# Nanobody recognition of a molybdate transport regulator

The target is the molybdate transport system regulatory protein from Pseudomonadota.

Target sequence: MPDHPRLTPRLRLKLDQDIALGPGKAQLLEAIADSHSISAAAKHLGMSYRRAWLLVDTMNQCFRNPLVQTATGGRQGGGAELSELGHHVLGLYRRYEQRLLNCPELGELEQLIQPGSSDTLHKTQTE

Starting nanobody, numbered sequentially along the chain: EVQLVESGGGVVQPGGSLRLSCAASGFSISSYAMYWYRQAAGIERELIASISTNGMAMYVDSVKGRFTISRDNSENTMYLQMNSLRAEDTGLYYCAAERLRGDVPTEYWGQGTLVTVSS

Computed backbone of the complex, before any changes:
Amino acid sequence: MPDHPRLTPRLRLKLDQDIALGPGKAQLLEAIADSHSISAAAKHLGMSYRRAWLLVDTMNQCFRNPLVQTATGGRQGGGAELSELGHHVLGLYRRYEQRLLNCPELGELEQLIQPGSSDTLHKTQTE
Amino acid sequence: EVQLVESGGGVVQPGGSLRLSCAASGFSISSYAMYWYRQAAGIERELIASISTNGMAMYVDSVKGRFTISRDNSENTMYLQMNSLRAEDTGLYYCAAERLRGDVPTEYWGQGTLVTVSS
């Protein structure tokens, strides 16, 4: 599999004026799924709770039903989980993102970008 | 002109209850996430409760089970029901509202209402 192309596609899905999903929001959904807490997810991602809450609120407003909801039995402080729709949407987003990473056009674009300074340095200084 | 005005603060004995209100004017809270913060003397302002546009509520551990955040979009007002009050709940209580439009946040704050819990 390709390692790390120098061009990095960043998939952002807009609904009118709002960003319904993007790389940061997808990471937040994954962190909520893992920790069952918006607060813990925010801490893990190095963002404020208020920022995380706002991102969740925006996503929940963009879709037919909320992607993030109060966890059933929310006994572990904070009590948040992805809804069934939240899991499905996250799955669709990640598969779409993977198609972008694997598209041949990205490889062609990579051939057209300028050489990096460190690439030039490595070529001229390599042992 | 945009304003958030808190009310309902006062002096209460431990174990007592208070209900705070946060009335908005100049904008509709219906599209805003809403928050309650509290600030005790000598301490940074801390988030204690939040409520989403769809009514999902979250609380910090120190108030969970004792405080209930709610919103009434038709009255353009958010509330905080505080039960089983303790001395450590004493402080200045602020409401805040925030939304994103694209990646651009819009944020409003109230000026605070004082809650004193003492014998």

All structures and outcomes here come from computation, and none has been measured experimentally.

## CDR2 at target Tyr49 and Trp53, with edits in CDR3

The Met58 to Glu mutant is predicted to bind the target more avidly than the starting design. In CDR2, methionine rests against target Trp53 and Gly78. Glutamate gives up the glycine contact but stays against the tryptophan and hydrogen-bonds to target Tyr49. Pairing a carboxylate with that phenol probably explains the gain, and this mutant becomes the running best.

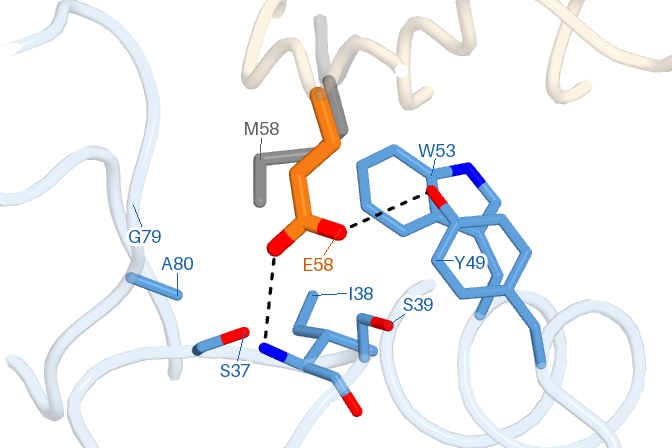
Met58 to Glu near target Tyr49 and Trp53, with the old side chain gray, the new one orange and target residues blue. These views use one predicted model apiece and draw its polar contacts as dashes; the text counts only contacts that most of the models share.

Carrying Glu58 to Leu and Asp103 to Met, the binder is predicted to be greatly impaired in binding. Leucine cannot hydrogen-bond to target Tyr49. Asp103 in CDR3 only grazes target Ile19 in the running best, although it pairs with target Arg12 in the starting design. The mutant cannot be placed reliably on the target, and either edit could be responsible.

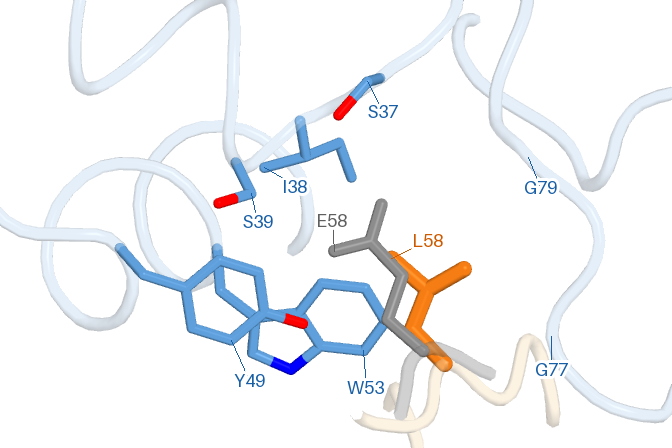
Glu58 to Leu beside target Ile38, Tyr49 and Trp53.

Once Ser50 to Trp and Glu58 to Met are in the sequence, affinity is expected to be lower. Both original CDR2 residues hydrogen-bond to target Tyr49. Their replacements still lie against target Trp53 but make neither bond, which suggests that hydrophobic bulk is a poor substitute for polar partners here.

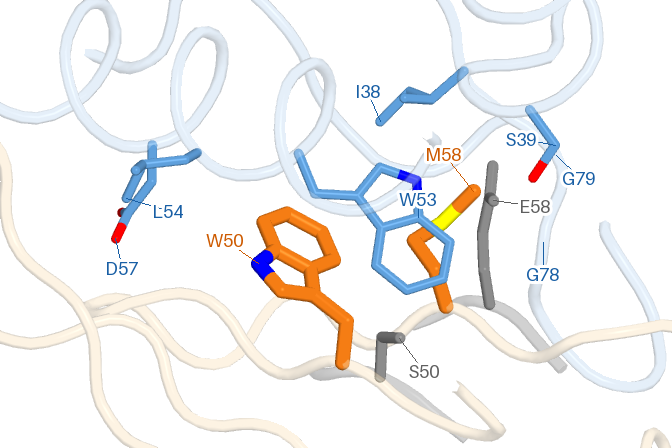
Ser50 to Trp and Glu58 to Met around target Trp53 and Gly78.

## The margins of the interface and target Arg50

Relative to the running best, Ile51 to Met with Arg99 to Leu makes a much poorer predicted binder. Ile51 in CDR2 merely brushes target Trp53, as Arg99 in CDR3 does target Leu54. The mutant has no dependable modelled complex, and such marginal contacts do not explain the loss.

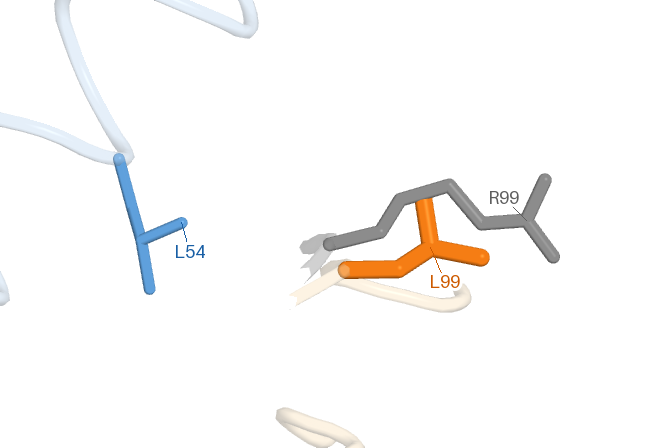
Arg99 to Leu near target Leu54, superimposed on the running best's pose.

Ser31 to Tyr leaves predicted binding basically where it was. Both side chains only skim target Gln61 from CDR1, so the aromatic ring appears to find nothing useful to do. The edit is not kept.

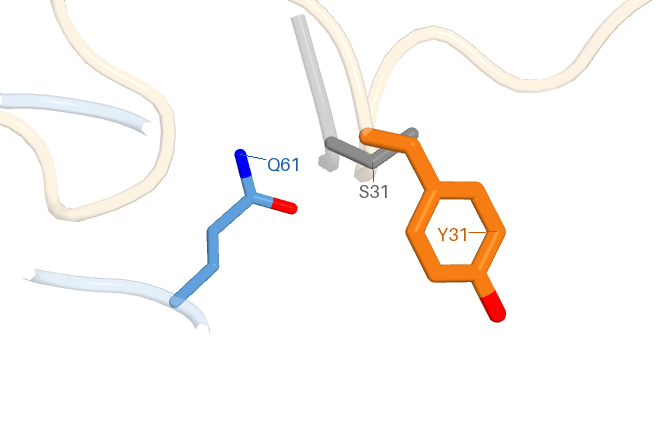
Ser31 to Tyr beside target Gln61.

The Glu107 to Asp mutant is expected to bind far less avidly than the running best. Glu107 in CDR3 forms a salt bridge with target Arg50, while the mutant has no well-defined binding mode. Aspartate keeps the charge but is one methylene shorter, so reach seems to matter.

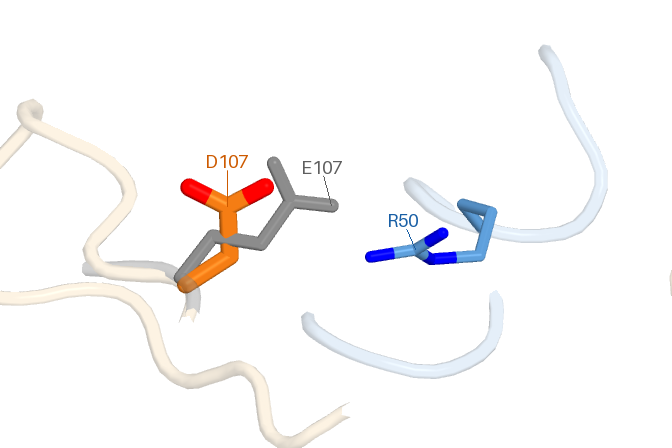
Glu107 to Asp near target Arg50, superimposed on the running best's pose.

Carrying Ser31 to Gly and Pro105 to Thr, the binder is improved in computed binding. Position 31 remains at the fringe of target Gln61, while Thr105 in CDR3 lightly touches target Leu54, where proline had no consistent contact. These small changes do not account for the gain, though either edit might let its loop settle differently. Both pass into the running best.

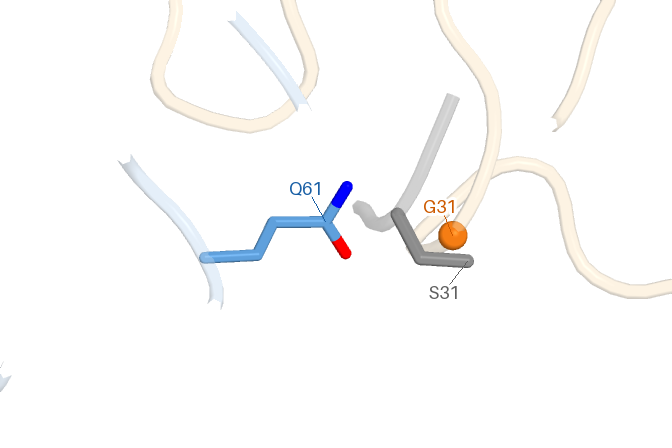
Ser31 to Gly beside target Gln61.

## The CDR2 face and the charged contacts of CDR3

With Ser50 to Tyr and Ser52 to Trp in the sequence, predicted affinity is lower. Ser52 lies against target Trp53, whereas Trp52 also reaches target Ile38, Val56, Asp57 and Val68 and bonds to the backbone of Trp53. However, position 50 loses its hydrogen bond to target Tyr49, and binder Met56 parts from target Trp53 and Val68. The large rings may displace more useful contacts than they supply.

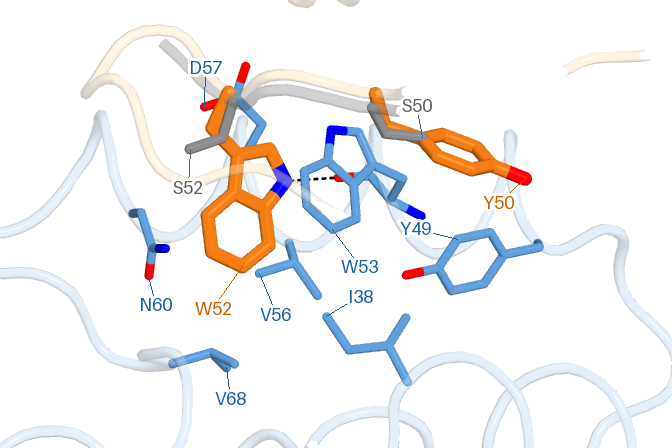
Ser50 to Tyr and Ser52 to Trp among target Tyr49, Trp53, Asp57 and Val68.

Relative to the running best, Gly102 to Leu makes the nanobody a far poorer binder in the model. This CDR3 glycine forms a main-chain hydrogen bond with the backbone of target Gln17. Leucine touches target Lys14, Gln17 and Ile19, but that bond disappears. Having no side chain probably allows the approach or backbone shape that the bond requires.

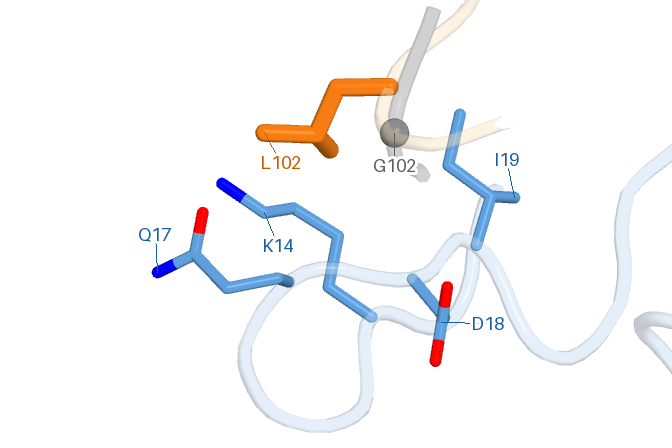
Gly102 to Leu beside target Lys14, Gln17 and Ile19.

Together, Ala57 to Phe and Glu98 to Ile push predicted binding sharply downward. In CDR2, alanine hardly meets target Trp53, while phenylalanine lies on target Gly77 and Gly78. In CDR3, isoleucine touches target Arg50 and Leu54 but cannot replace glutamate's salt bridge to the arginine, which also loses its hydrogen bond from binder Tyr37. Depriving that charge of partners is a plausible cause, though neither edit is tested alone.

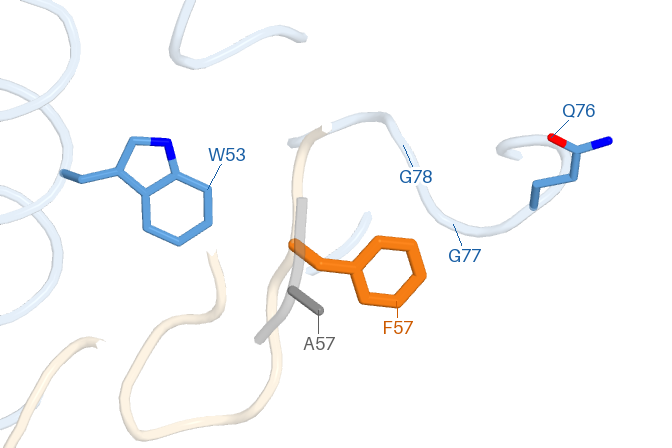
Ala57 to Phe near target Trp53, Gly77 and Gly78.

The Arg101 to Tyr mutant is predicted to bind much less avidly than the running best. Arg101 in CDR3 makes a salt bridge with target Asp18, which neutral tyrosine cannot do. No trustworthy complex emerges, consistent with this charge pair helping to anchor the loop.

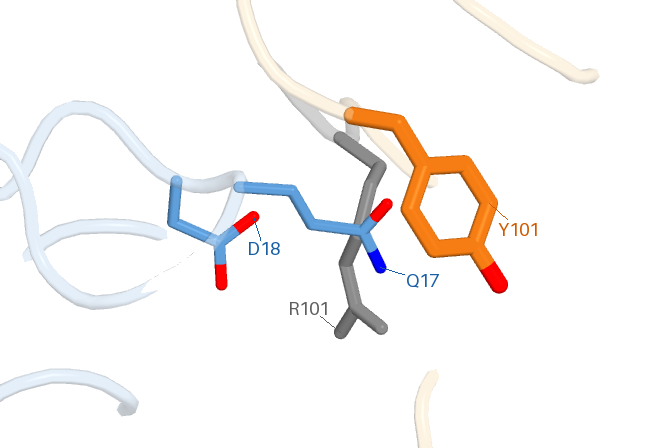
Arg101 to Tyr beside target Gln17 and Asp18.

## CDR2 along the helix bearing target Asp57 and Gln61

Carrying Thr53 to Lys, the binder is severely impaired in predicted binding. Threonine hydrogen-bonds to target Asp57 through both backbone and side chain, and leans on target Gln61. Lysine might seem a natural partner for aspartate, yet the mutant's placement is uncertain. Opposite charge alone appears insufficient.

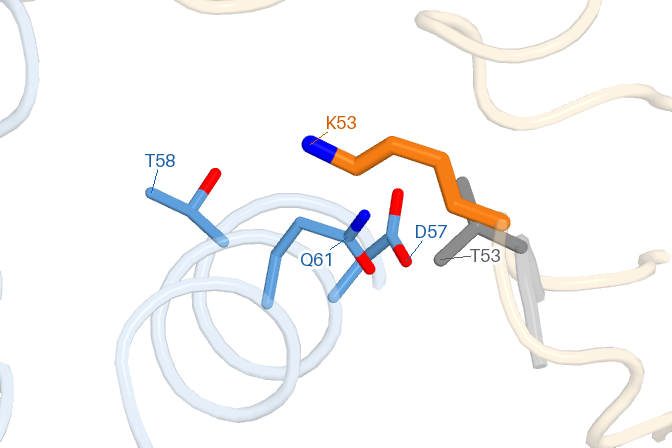
Thr53 to Lys near target Asp57, Thr58 and Gln61.

Once Thr53 to Arg and Leu100 to Ala are present, computed affinity is far lower. The edits remove the hydroxyl that bonds to target Asp57 and shorten the CDR3 side chain that covers target Leu54. Either could hurt, and there is no reliable structure to show what replaces those contacts.

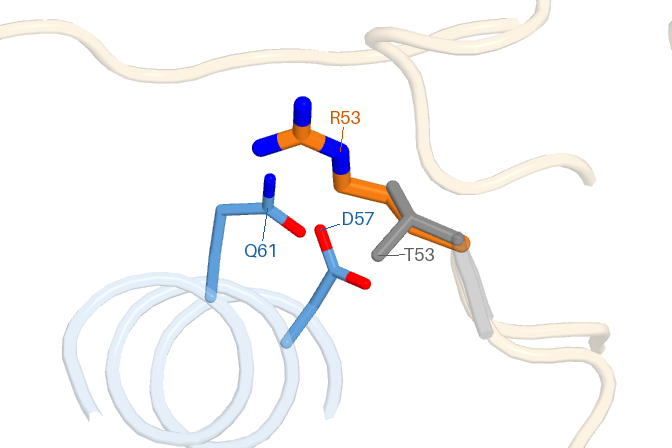
Thr53 to Arg beside target Asp57 and Gln61.

Relative to the running best, Ser52 to Ala with Thr53 to Tyr makes a better predicted binder. Alanine maintains serine's contact with target Trp53. Tyrosine loses the side-chain bond to target Asp57 but keeps the backbone one, lies along target Asp57, Asn60 and Gln61, and hydrogen-bonds to the main chain of Asn60. The backbone of binder Gly31 also gains a bond to target Gln61. A flat ring with a polar tip seems suited to this helix, although alanine may share the credit. Both edits join the running best.

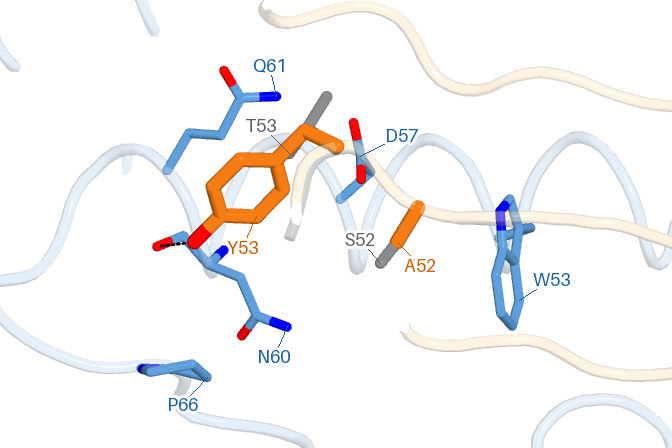
Ser52 to Ala and Thr53 to Tyr against target Trp53, Asp57, Asn60 and Gln61.

Tyr53 to Arg with Leu100 to Ala drives modelled binding steeply downward. Arginine forms a salt bridge with target Asp57 but abandons target Asn60, and binder Gly31 loses its bond to target Gln61. Ala100 still touches target Leu54, presumably burying less of it. The new charge pair apparently cannot offset these losses.

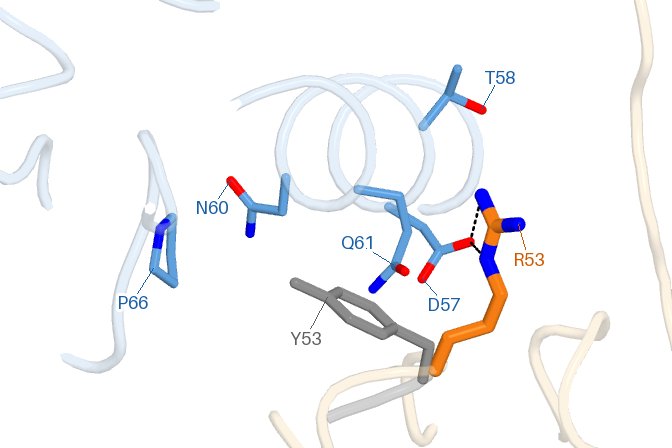
Tyr53 to Arg near target Asp57, Asn60 and Gln61.

The mutant combining Tyr53 to Arg and Glu58 to Leu is expected to bind less avidly than the running best. Arginine again trades the contacts with target Asn60 for a salt bridge. Leucine nestles among target Ile38, Tyr49 and Trp53 without glutamate's hydrogen bond. The loss is milder than in the preceding mutant, suggesting that, alongside Arg53, trimming binder Leu100 costs more than replacing Glu58.

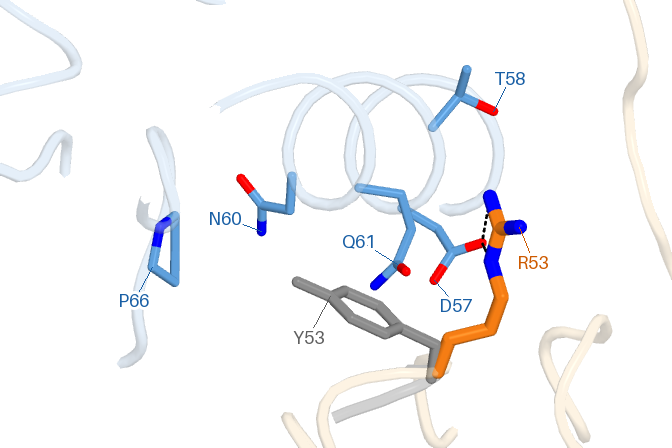
Tyr53 to Arg with target Asp57, Thr58, Asn60, Gln61 and Pro66.

## CDR1 at target Arg50 and CDR3 at target Gln17

Carrying Tyr35 to Asn and Gly102 to Tyr, the binder is predicted to bind far more weakly than the running best. Tyr35 presses against target Arg50 and Trp53, whereas asparagine offers only a hydrogen bond to the arginine. Tyr102 contacts target Lys14, Gln17 and Ile19 and bonds to the backbone of target Asp16. Like leucine before it, however, it forfeits the main-chain bond to target Gln17. Both edits may contribute.

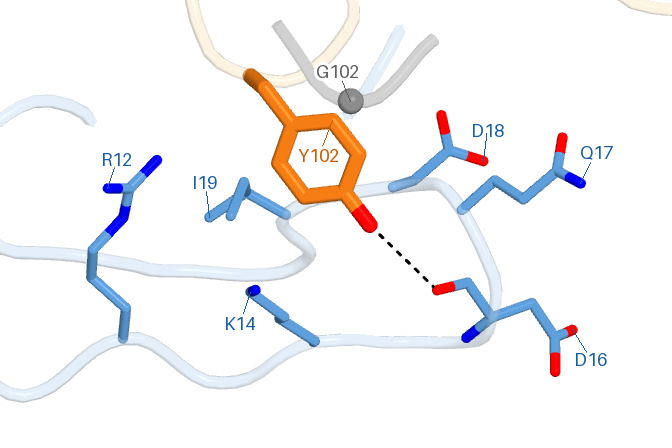
Gly102 to Tyr among target Lys14, Asp16, Gln17 and Ile19.

## The whole interface

The best design overall carries Ser31 to Gly, Ser52 to Ala, Thr53 to Tyr, Met58 to Glu and Pro105 to Thr. Its interface is modelled with confidence, and its predicted binding is far better than that of the start.

Final sequence: EVQLVESGGGVVQPGGSLRLSCAASGFSISGYAMYWYRQAAGIERELIASIAYNGMAEYVDSVKGRFTISRDNSENTMYLQMNSLRAEDTGLYYCAAERLRGDVTTEYWGQGTLVTVSS

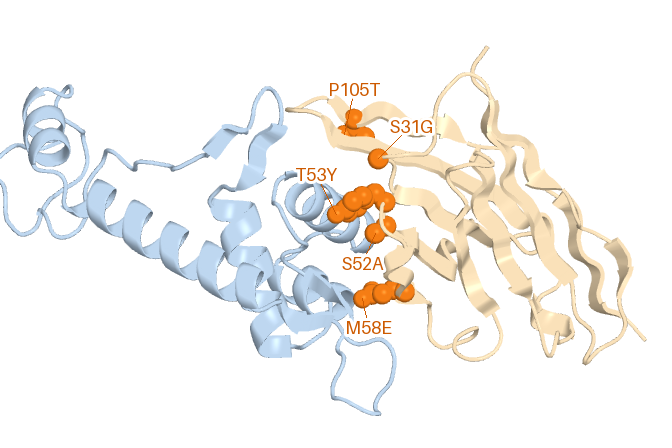
The final complex, with the target pale blue, the binder pale orange and side chains that differ from the start as orange spheres.

In CDR2, the predictions favor small residues at binder positions 50 and 52 against target Trp53, and glutamate at 58 to bond with target Tyr49. Together with Ala52, they favor tyrosine at binder position 53, spanning target Asp57 to Gln61. Gly31 and Thr105 are supported only as a pair.

Around target Arg50, the preferred binder supplies the ring of Tyr35, a hydrogen bond from Tyr37 and glutamates at 98 and 107. The rest of CDR3 sets Leu100 on target Leu54, Arg101 against target Asp18 and Asp103 against target Arg12, with Gly102 meeting the backbone of target Gln17.

On the binder, the predictions discourage bulk at 50 and 102, long basic side chains at 53, a shorter acid at 107 and loss of the charge at 101. Hydrophobic replacements that sacrifice bonds to target Tyr49, Arg50 or Gln17 repeatedly accompany weaker computed binding.